# Nanobody variants against FliS

Target, the flagellar secretion chaperone FliS from Gammaproteobacteria: MNAYNQLKQYQAVNRETGIIDADPHKLIQLLIDGALERLLIAKGHIERKEIEEKNRFINKAIEIIGGLRSFLDKEQGGDVAESLFSLYEYMEFRLFEANASNSPELVEEVIKLLREVKTGWDGIREQVAQPTAVG

Starting nanobody (VHH), numbered sequentially along the chain: EVQLVESGGGLVKPGGSLRLSCAASGFTVSDAIMAWFRQAPGKEREFVSAILASGPILYADSVKGRFTISRDNAKNSLYLQMNSLRAEDTAVYYCAAANQLSSFRFEVYWGQGTLVTVSS

Predicted structure:
């Protein structure tokens, strides 16, 4: 929501609701970054064979990605939202698999996918003008 | 209470076929990631196959072309058709479900497993 008109509408909603700094685009960026940070930490724990710490960080990352998926409006977001929903669901499964099998390769796969999502999200300020959640 | 109950395991000769079933209760299988894992004695649990809630199906490379996963929403059940079985497929097979339902809380449920023995 980075278009000038869209930003004005967002600011007005914030004033009426009393929610300060609640930029939906920024919130999604923070969640993506949070998941990435935890996965990078978890990969290090796997490499050092620190199983309990690895479990904690992978599970938290899965929860964050599930939150991202829950924000998507499949009904109004069209094919992009449906594709991103499926991608988040895949990431959650691959992290579940990675945790169950102690696979740093599967963690790295999800890191790469999530970085692609981050790159697209950071560049889509005008495209989040829809009144629905956009991935 | 979530429960996953596997059945259909047994002894089979190499090249044979077997169909595993997983009856689920306490949740709807079409709302979750449903998966089969297996564990041979002394080895870590390994992924076999999964159906994501949205429909996509995944297979481990070692079973592609030989195994087929499916779910029956009316019976709230998950299946694994295993063809061209090999000795290395011998394992306890586990049904697993991962919480997909809008929760920020990740939960995985496991069945008790069903033994598959492939022996010449």

All structures and outcomes here were predicted by computation, and binding was never measured.

1. F106S ranked worse than the starting design, which remained the running best. Phe106, in the binder's CDR3, had rested against target Ile62, and with serine there the nanobody could not be placed with confidence. The starting interface probably depended in part on that hydrophobic contact.

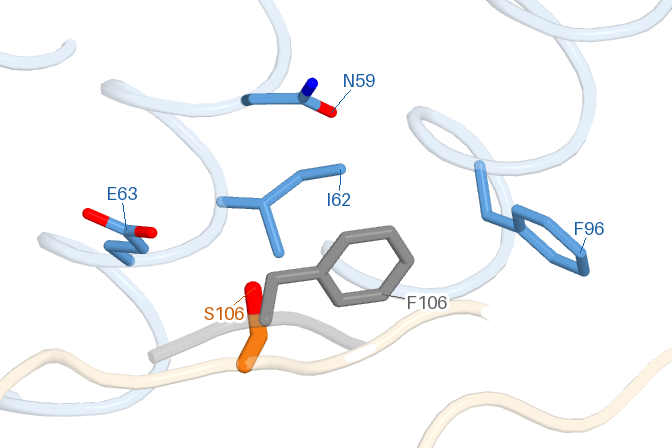
F106S near target Asn59, Ile62, Glu63 and Phe96, with the old side chain in gray, the new one in orange and target residues in blue. Each close-up shows one of several predicted models, with close polar atoms joined by dashes; the text goes by what most predictions agree on, which may be fewer bonds.

2. S54G came out far behind in the prediction. Ser54 in CDR2 had hydrogen-bonded to target Glu89 through both its backbone and its side chain, whereas the variant had no reliable binding mode. Glycine removes the hydroxyl and loosens the backbone, either of which could have disturbed the hold on the carboxylate.

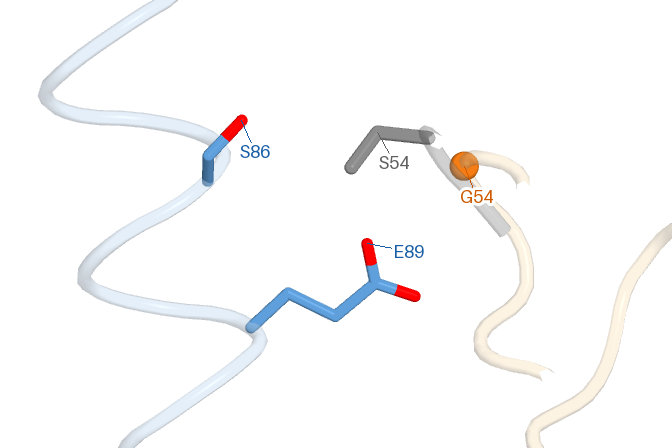
S54G beside target Ser86 and Glu89.

3. With L58Y the modelled interface improved greatly, and the variant became the running best. Like leucine, the tyrosine in CDR2 lay against target Tyr90 and Phe93, while binder Ile33 gained contacts with target Glu92 and Phe96. A broad ring may have fitted the two aromatic partners better and helped seat the neighbouring CDR1.

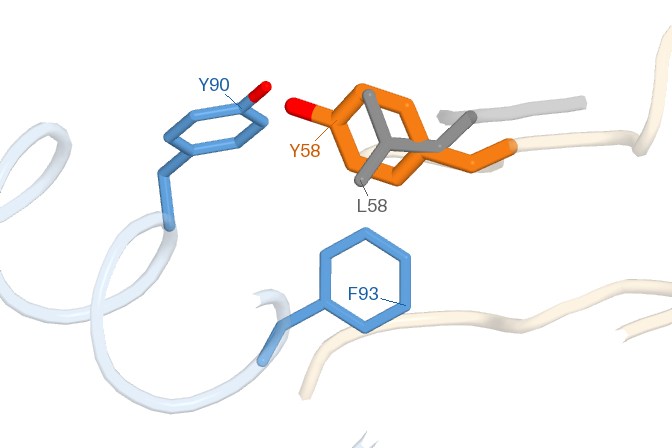
L58Y with target Tyr90 and Phe93.

4. L52V+Y58R+F104V underperformed badly in silico. In the running best, binder Leu52 had touched target Glu89 and Phe93, binder Tyr58 had met target Tyr90 and Phe93, and binder Phe104 had covered target Gly67 and Phe71. The variant gave no dependable complex. It shrank two hydrophobic side chains and put a charge at an aromatic patch, but no single mutation could be blamed.

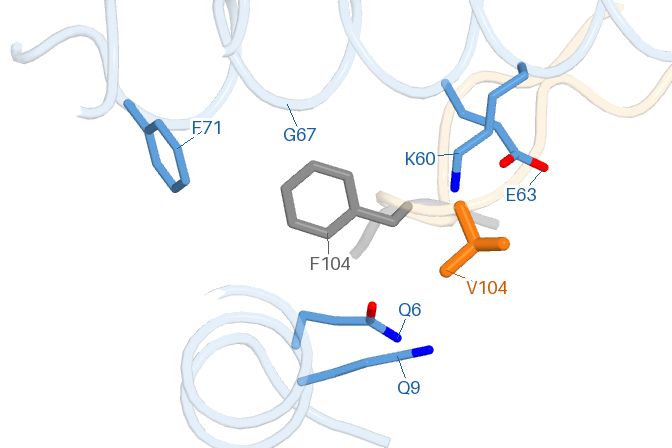
F104V laid onto the earlier design's pose, near target Lys60, Glu63, Gly67 and Phe71.

5. A50F+Y58W+F104M ranked far worse than the running best. Binder Ala50 had sat against target Phe93, a partner it shared with Tyr58, so enlarging both may have crowded that ring. Methionine also took the aromatic side chain away from target Gly67 and Phe71. The modelled placement was too uncertain to distinguish these explanations.

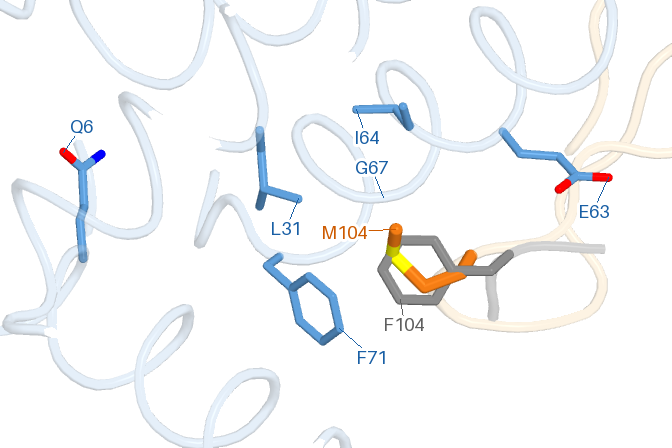
F104M among target Leu31, Glu63, Ile64, Gly67 and Phe71.

6. I33N was predicted to be strongly deleterious. Ile33 in CDR1 had contacted target Glu92, Phe93 and Phe96, and no convincing arrangement of the two proteins emerged after the mutation. A polar amide was presumably a poor replacement for a branched hydrocarbon beside two phenyl rings.

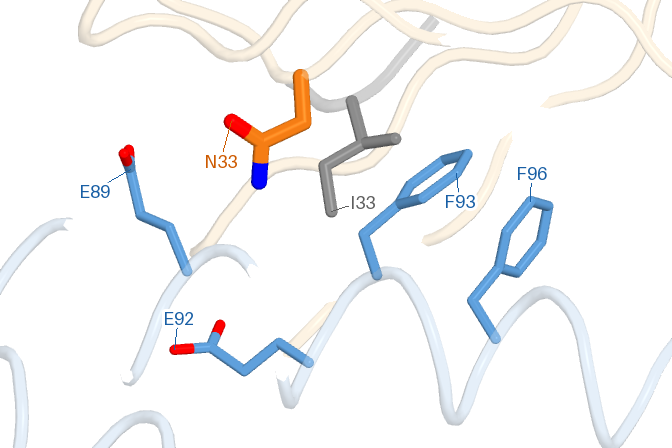
I33N with target Glu89, Glu92, Phe93 and Phe96.

7. S103Y was predicted to be neutral and was not carried forward. Ser103 in CDR3 had lacked a consistent partner. Tyrosine reached target Glu16 and Phe71, and binder Gln100 gained hydrogen bonds to target Ser70 and the backbone of Gly66. The contacts did not explain why these additions brought no advantage.

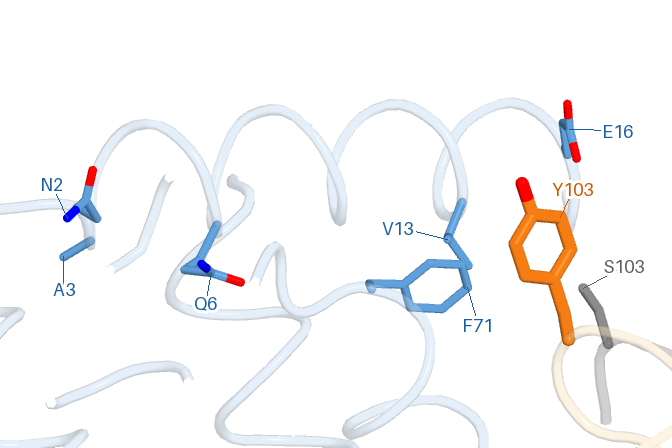
S103Y near target Gln6, Val13, Glu16 and Phe71.

8. Y58L+S103Y+R105W fell far behind in the prediction. The variant, which could not be docked reliably, gave up the tyrosine facing target Tyr90 and Phe93. That reversal of round 3 probably contributed. However, it also placed large rings at binder positions 103 and 105, where serine had lacked a stable contact and arginine had only grazed target Glu63, and their share was not isolated.

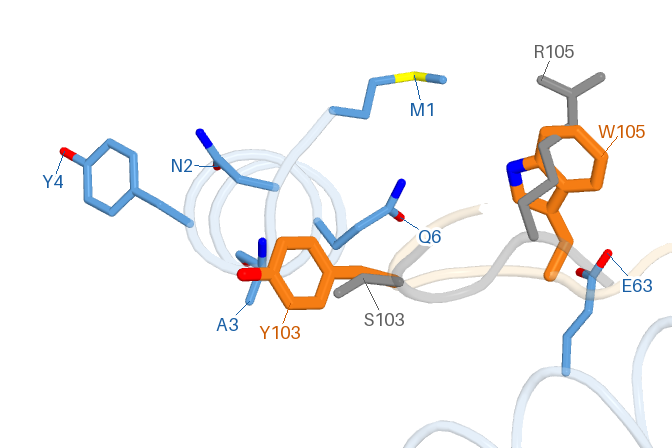
S103Y+R105W laid onto the earlier design's pose, near target Met1, Tyr4, Gln6 and Glu63.

9. The modelled interface deteriorated sharply with F106P. Proline kept the phenylalanine's contacts with target Ile62 and Glu63 and added Asn59, while binder Phe104 picked up target Ser70. The contacts alone therefore did not account for the result. Proline restricts the backbone and has no amide hydrogen, which may have suited this part of CDR3 poorly.

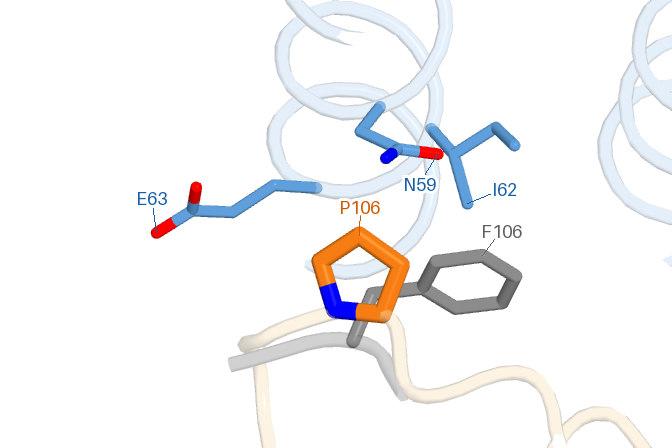
F106P beside target Asn59, Ile62 and Glu63.

10. A98D ranked about level with the running best and was not kept. Both side chains at this CDR3 position touched target Phe96. Elsewhere, binder Gln100 bonded to the backbone of target Gly66, and binder Ser103 gained a main-chain hydrogen bond with target Gly67 and contact with Phe71. The cost of a carboxylate beside a phenyl ring may have offset those gains.

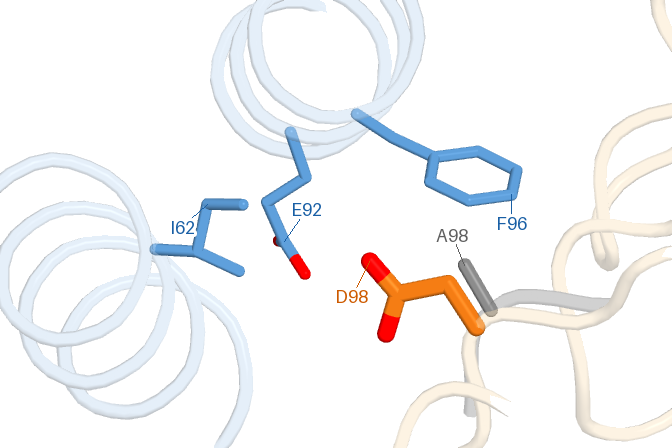
A98D with target Ile62, Glu92 and Phe96.

11. S103T came out ahead in the prediction and became the running best. Unlike serine, threonine settled against target Phe71, and binder Gln100 formed hydrogen bonds to target Ser70 and the Gly66 backbone. Tyrosine had made the same contacts in round 7 without benefit, so the advantage may have come from a compact, branched side chain that steadied the loop with little added bulk.

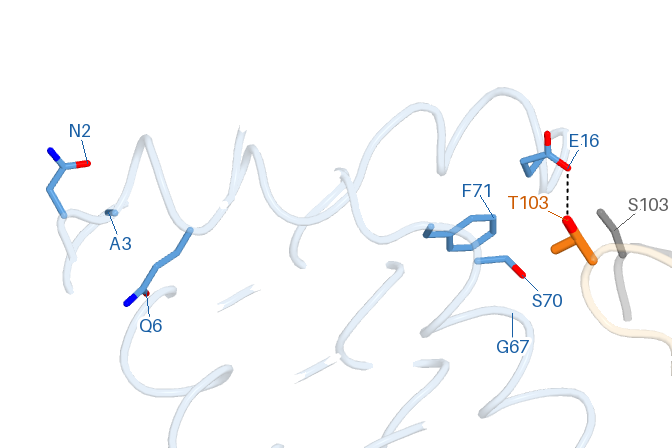
S103T near target Glu16, Gly67, Ser70 and Phe71.

12. F104L underperformed in silico. Binder Phe104 had nestled among target Leu31, Ile64, Gly67 and Phe71, whereas leucine only brushed Glu63. Binder Gln100 lost its bonds to target Gly66 and Ser70, and binder Thr103 left target Phe71. The phenyl ring appeared to anchor this stretch of CDR3 in a way that a smaller aliphatic group could not.

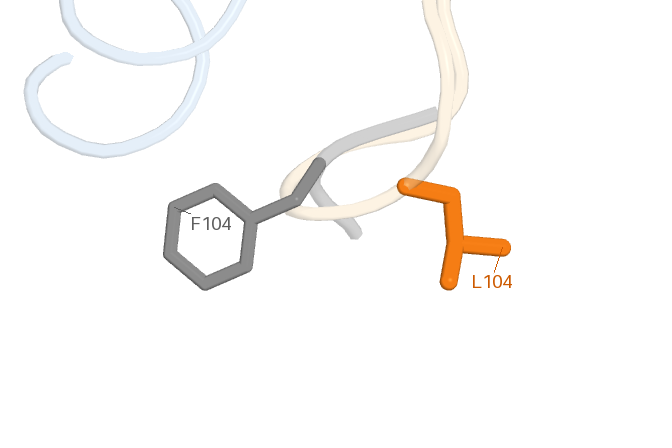
F104L, with the old binder laid onto the new pose.

13. A98L+N99H+V108M was predicted to be beneficial, and all three mutations were carried forward. Binder Leu98 and Met108 both stayed on target Phe96, the former extending to target Ile62 and Glu92 and the latter to target Asn99. The binder's own position 99 had no persistent contact before or after. Binder Phe106 gained target Gly66 and Glu92, while binder Ile33 lost target Phe96. Fuller hydrophobic packing around that ring was a plausible cause, though no mutation was tested alone.

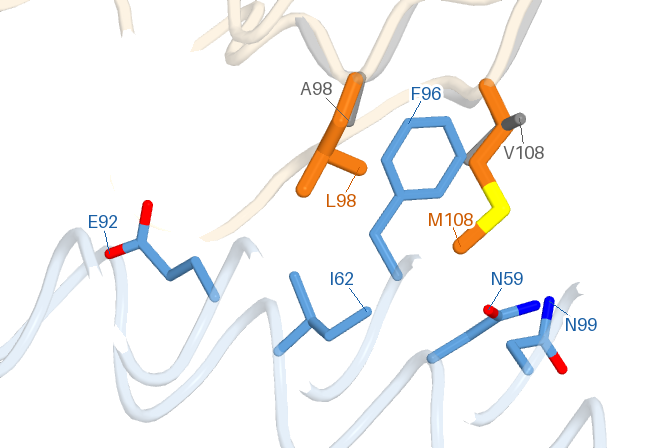
A98L+V108M with target Asn59, Ile62, Glu92, Phe96 and Asn99.

14. L52I+A53P+F104Y ranked worse. Binder Ile52 still met target Glu89 and Phe93, but the backbone hydrogen bonds from binder positions 53 and 54 to Glu89 disappeared, the first as expected for proline. Binder Tyr104 retained target Gly67 and Phe71 but not Leu31 or Ile64, perhaps because its hydroxyl was ill suited to that nonpolar recess. Binder Gln100 also lost its bond to target Gly66. A new hydrogen bond from framework Glu44 to target Asn102 and renewed contact between binder Ile33 and target Phe96 did not compensate. The cost of each mutation remained unresolved.

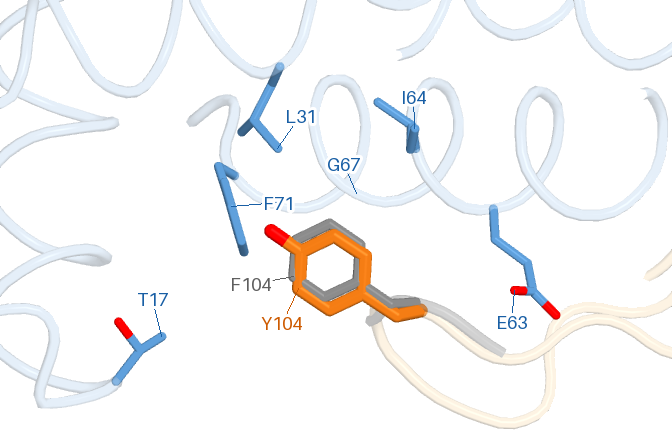
F104Y among target Thr17, Leu31, Ile64, Gly67 and Phe71.

15. With I33W the modelled interface deteriorated severely. Isoleucine had touched target Glu92 and Phe93; tryptophan kept Phe93 and reached Arg69 and Glu89 instead of Glu92. Although framework Trp110 gained target Phe96, binder Ala53 and Gln100 lost their respective bonds to target Glu89 and Gly66, and binder Leu98 parted from target Glu92. The bulky indole probably displaced its neighbours.

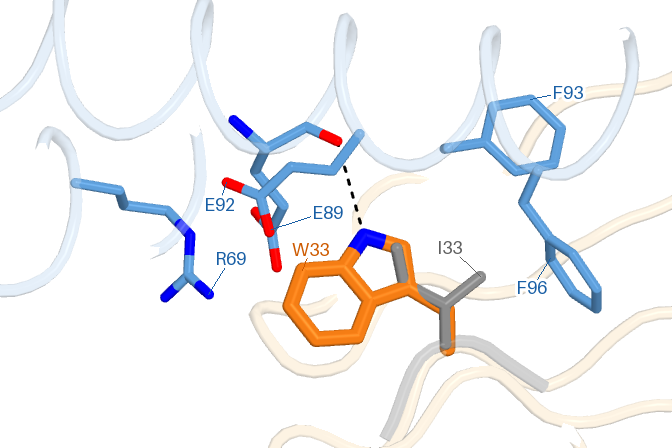
I33W near target Arg69, Glu89, Glu92, Phe93 and Phe96.

16. F106S, now made on the running best from round 13, was predicted to be neutral and was not retained. Packing against target Ile62, Glu63, Gly66 and Glu92 gave way to a hydrogen bond from the serine backbone to Glu63. The same mutation had been deleterious in round 1, suggesting that the intervening changes had made the interface less dependent on this ring.

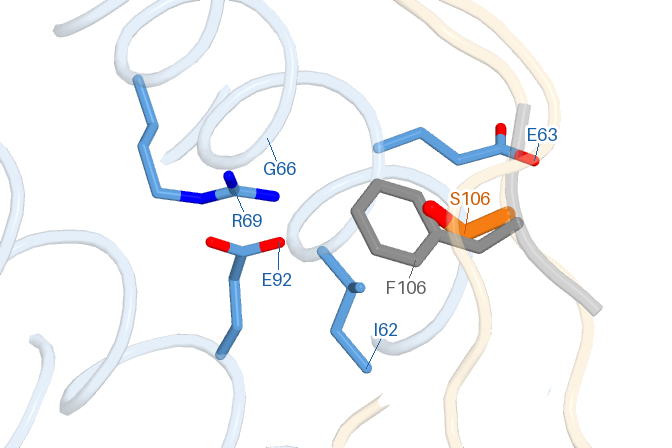
F106S with target Ile62, Glu63, Gly66, Arg69 and Glu92.

17. R105G left the ranking essentially unchanged, so arginine stayed. Either residue made only marginal contact with target Glu63. Framework Trp110 gained target Phe96, while binder Phe106 lost target Glu92. Despite the nearby negative charge, the arginine seemed to contribute little.

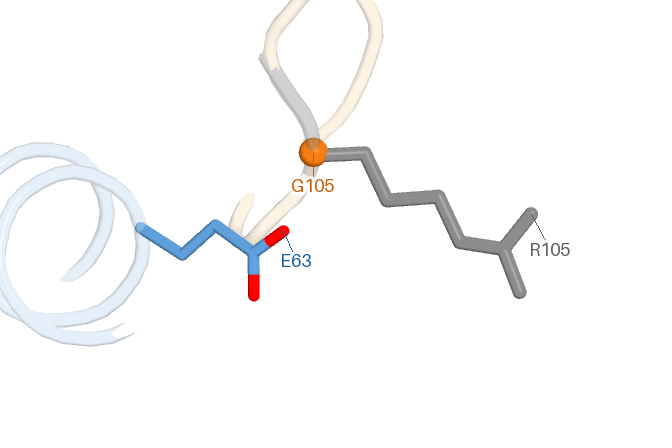
R105G beside target Glu63.

The best design overall came from round 13. It carried L58Y+A98L+N99H+S103T+V108M, ranked far better than the start and had a confidently predicted interface.

Final sequence: EVQLVESGGGLVKPGGSLRLSCAASGFTVSDAIMAWFRQAPGKEREFVSAILASGPIYYADSVKGRFTISRDNAKNSLYLQMNSLRAEDTAVYYCAALHQLSTFRFEMYWGQGTLVTVSS

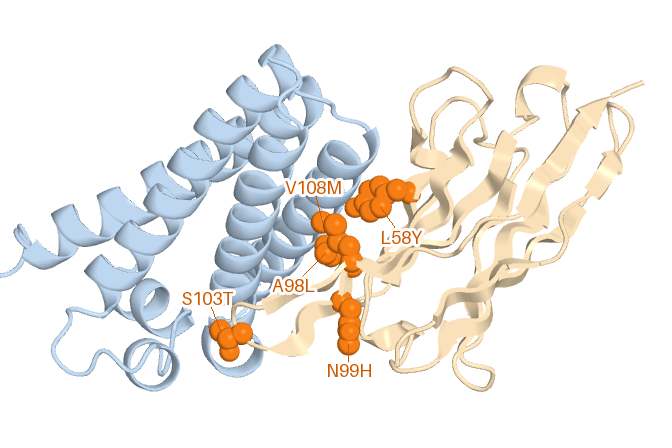
The whole final complex, with the target in pale blue, the binder in pale orange and side chains that differ from the start as orange spheres.

The predictions favored a binder that covered the target's helical face at Tyr90, Phe93 and Phe96 with well-fitted, largely hydrophobic side chains. Binder Tyr58 gave the clearest single gain, and Ile33 was much preferred to a polar or very bulky replacement. Ala50, Leu52 and framework Phe37 and Phe47 added to the binder's packing surface, as did Leu98 and Met108, which were favored as a set with His99. Beside this patch, target Glu89 accepted hydrogen bonds from the backbone at binder positions 53 and 54 and from the Ser54 hydroxyl.

At the second patch, around target Gly67 and Phe71, the predictions favored phenylalanine at binder position 104 and threonine at 103, with Gln100 bonding to target Gly66, Arg69 and Ser70. Binder position 105 tolerated glycine, and 106 tolerated serine only in the later background. The modelled results argued against glycine at 54, leucine at 104, proline at 106, and combinations that replaced Tyr58 or removed the backbone bonds to target Glu89.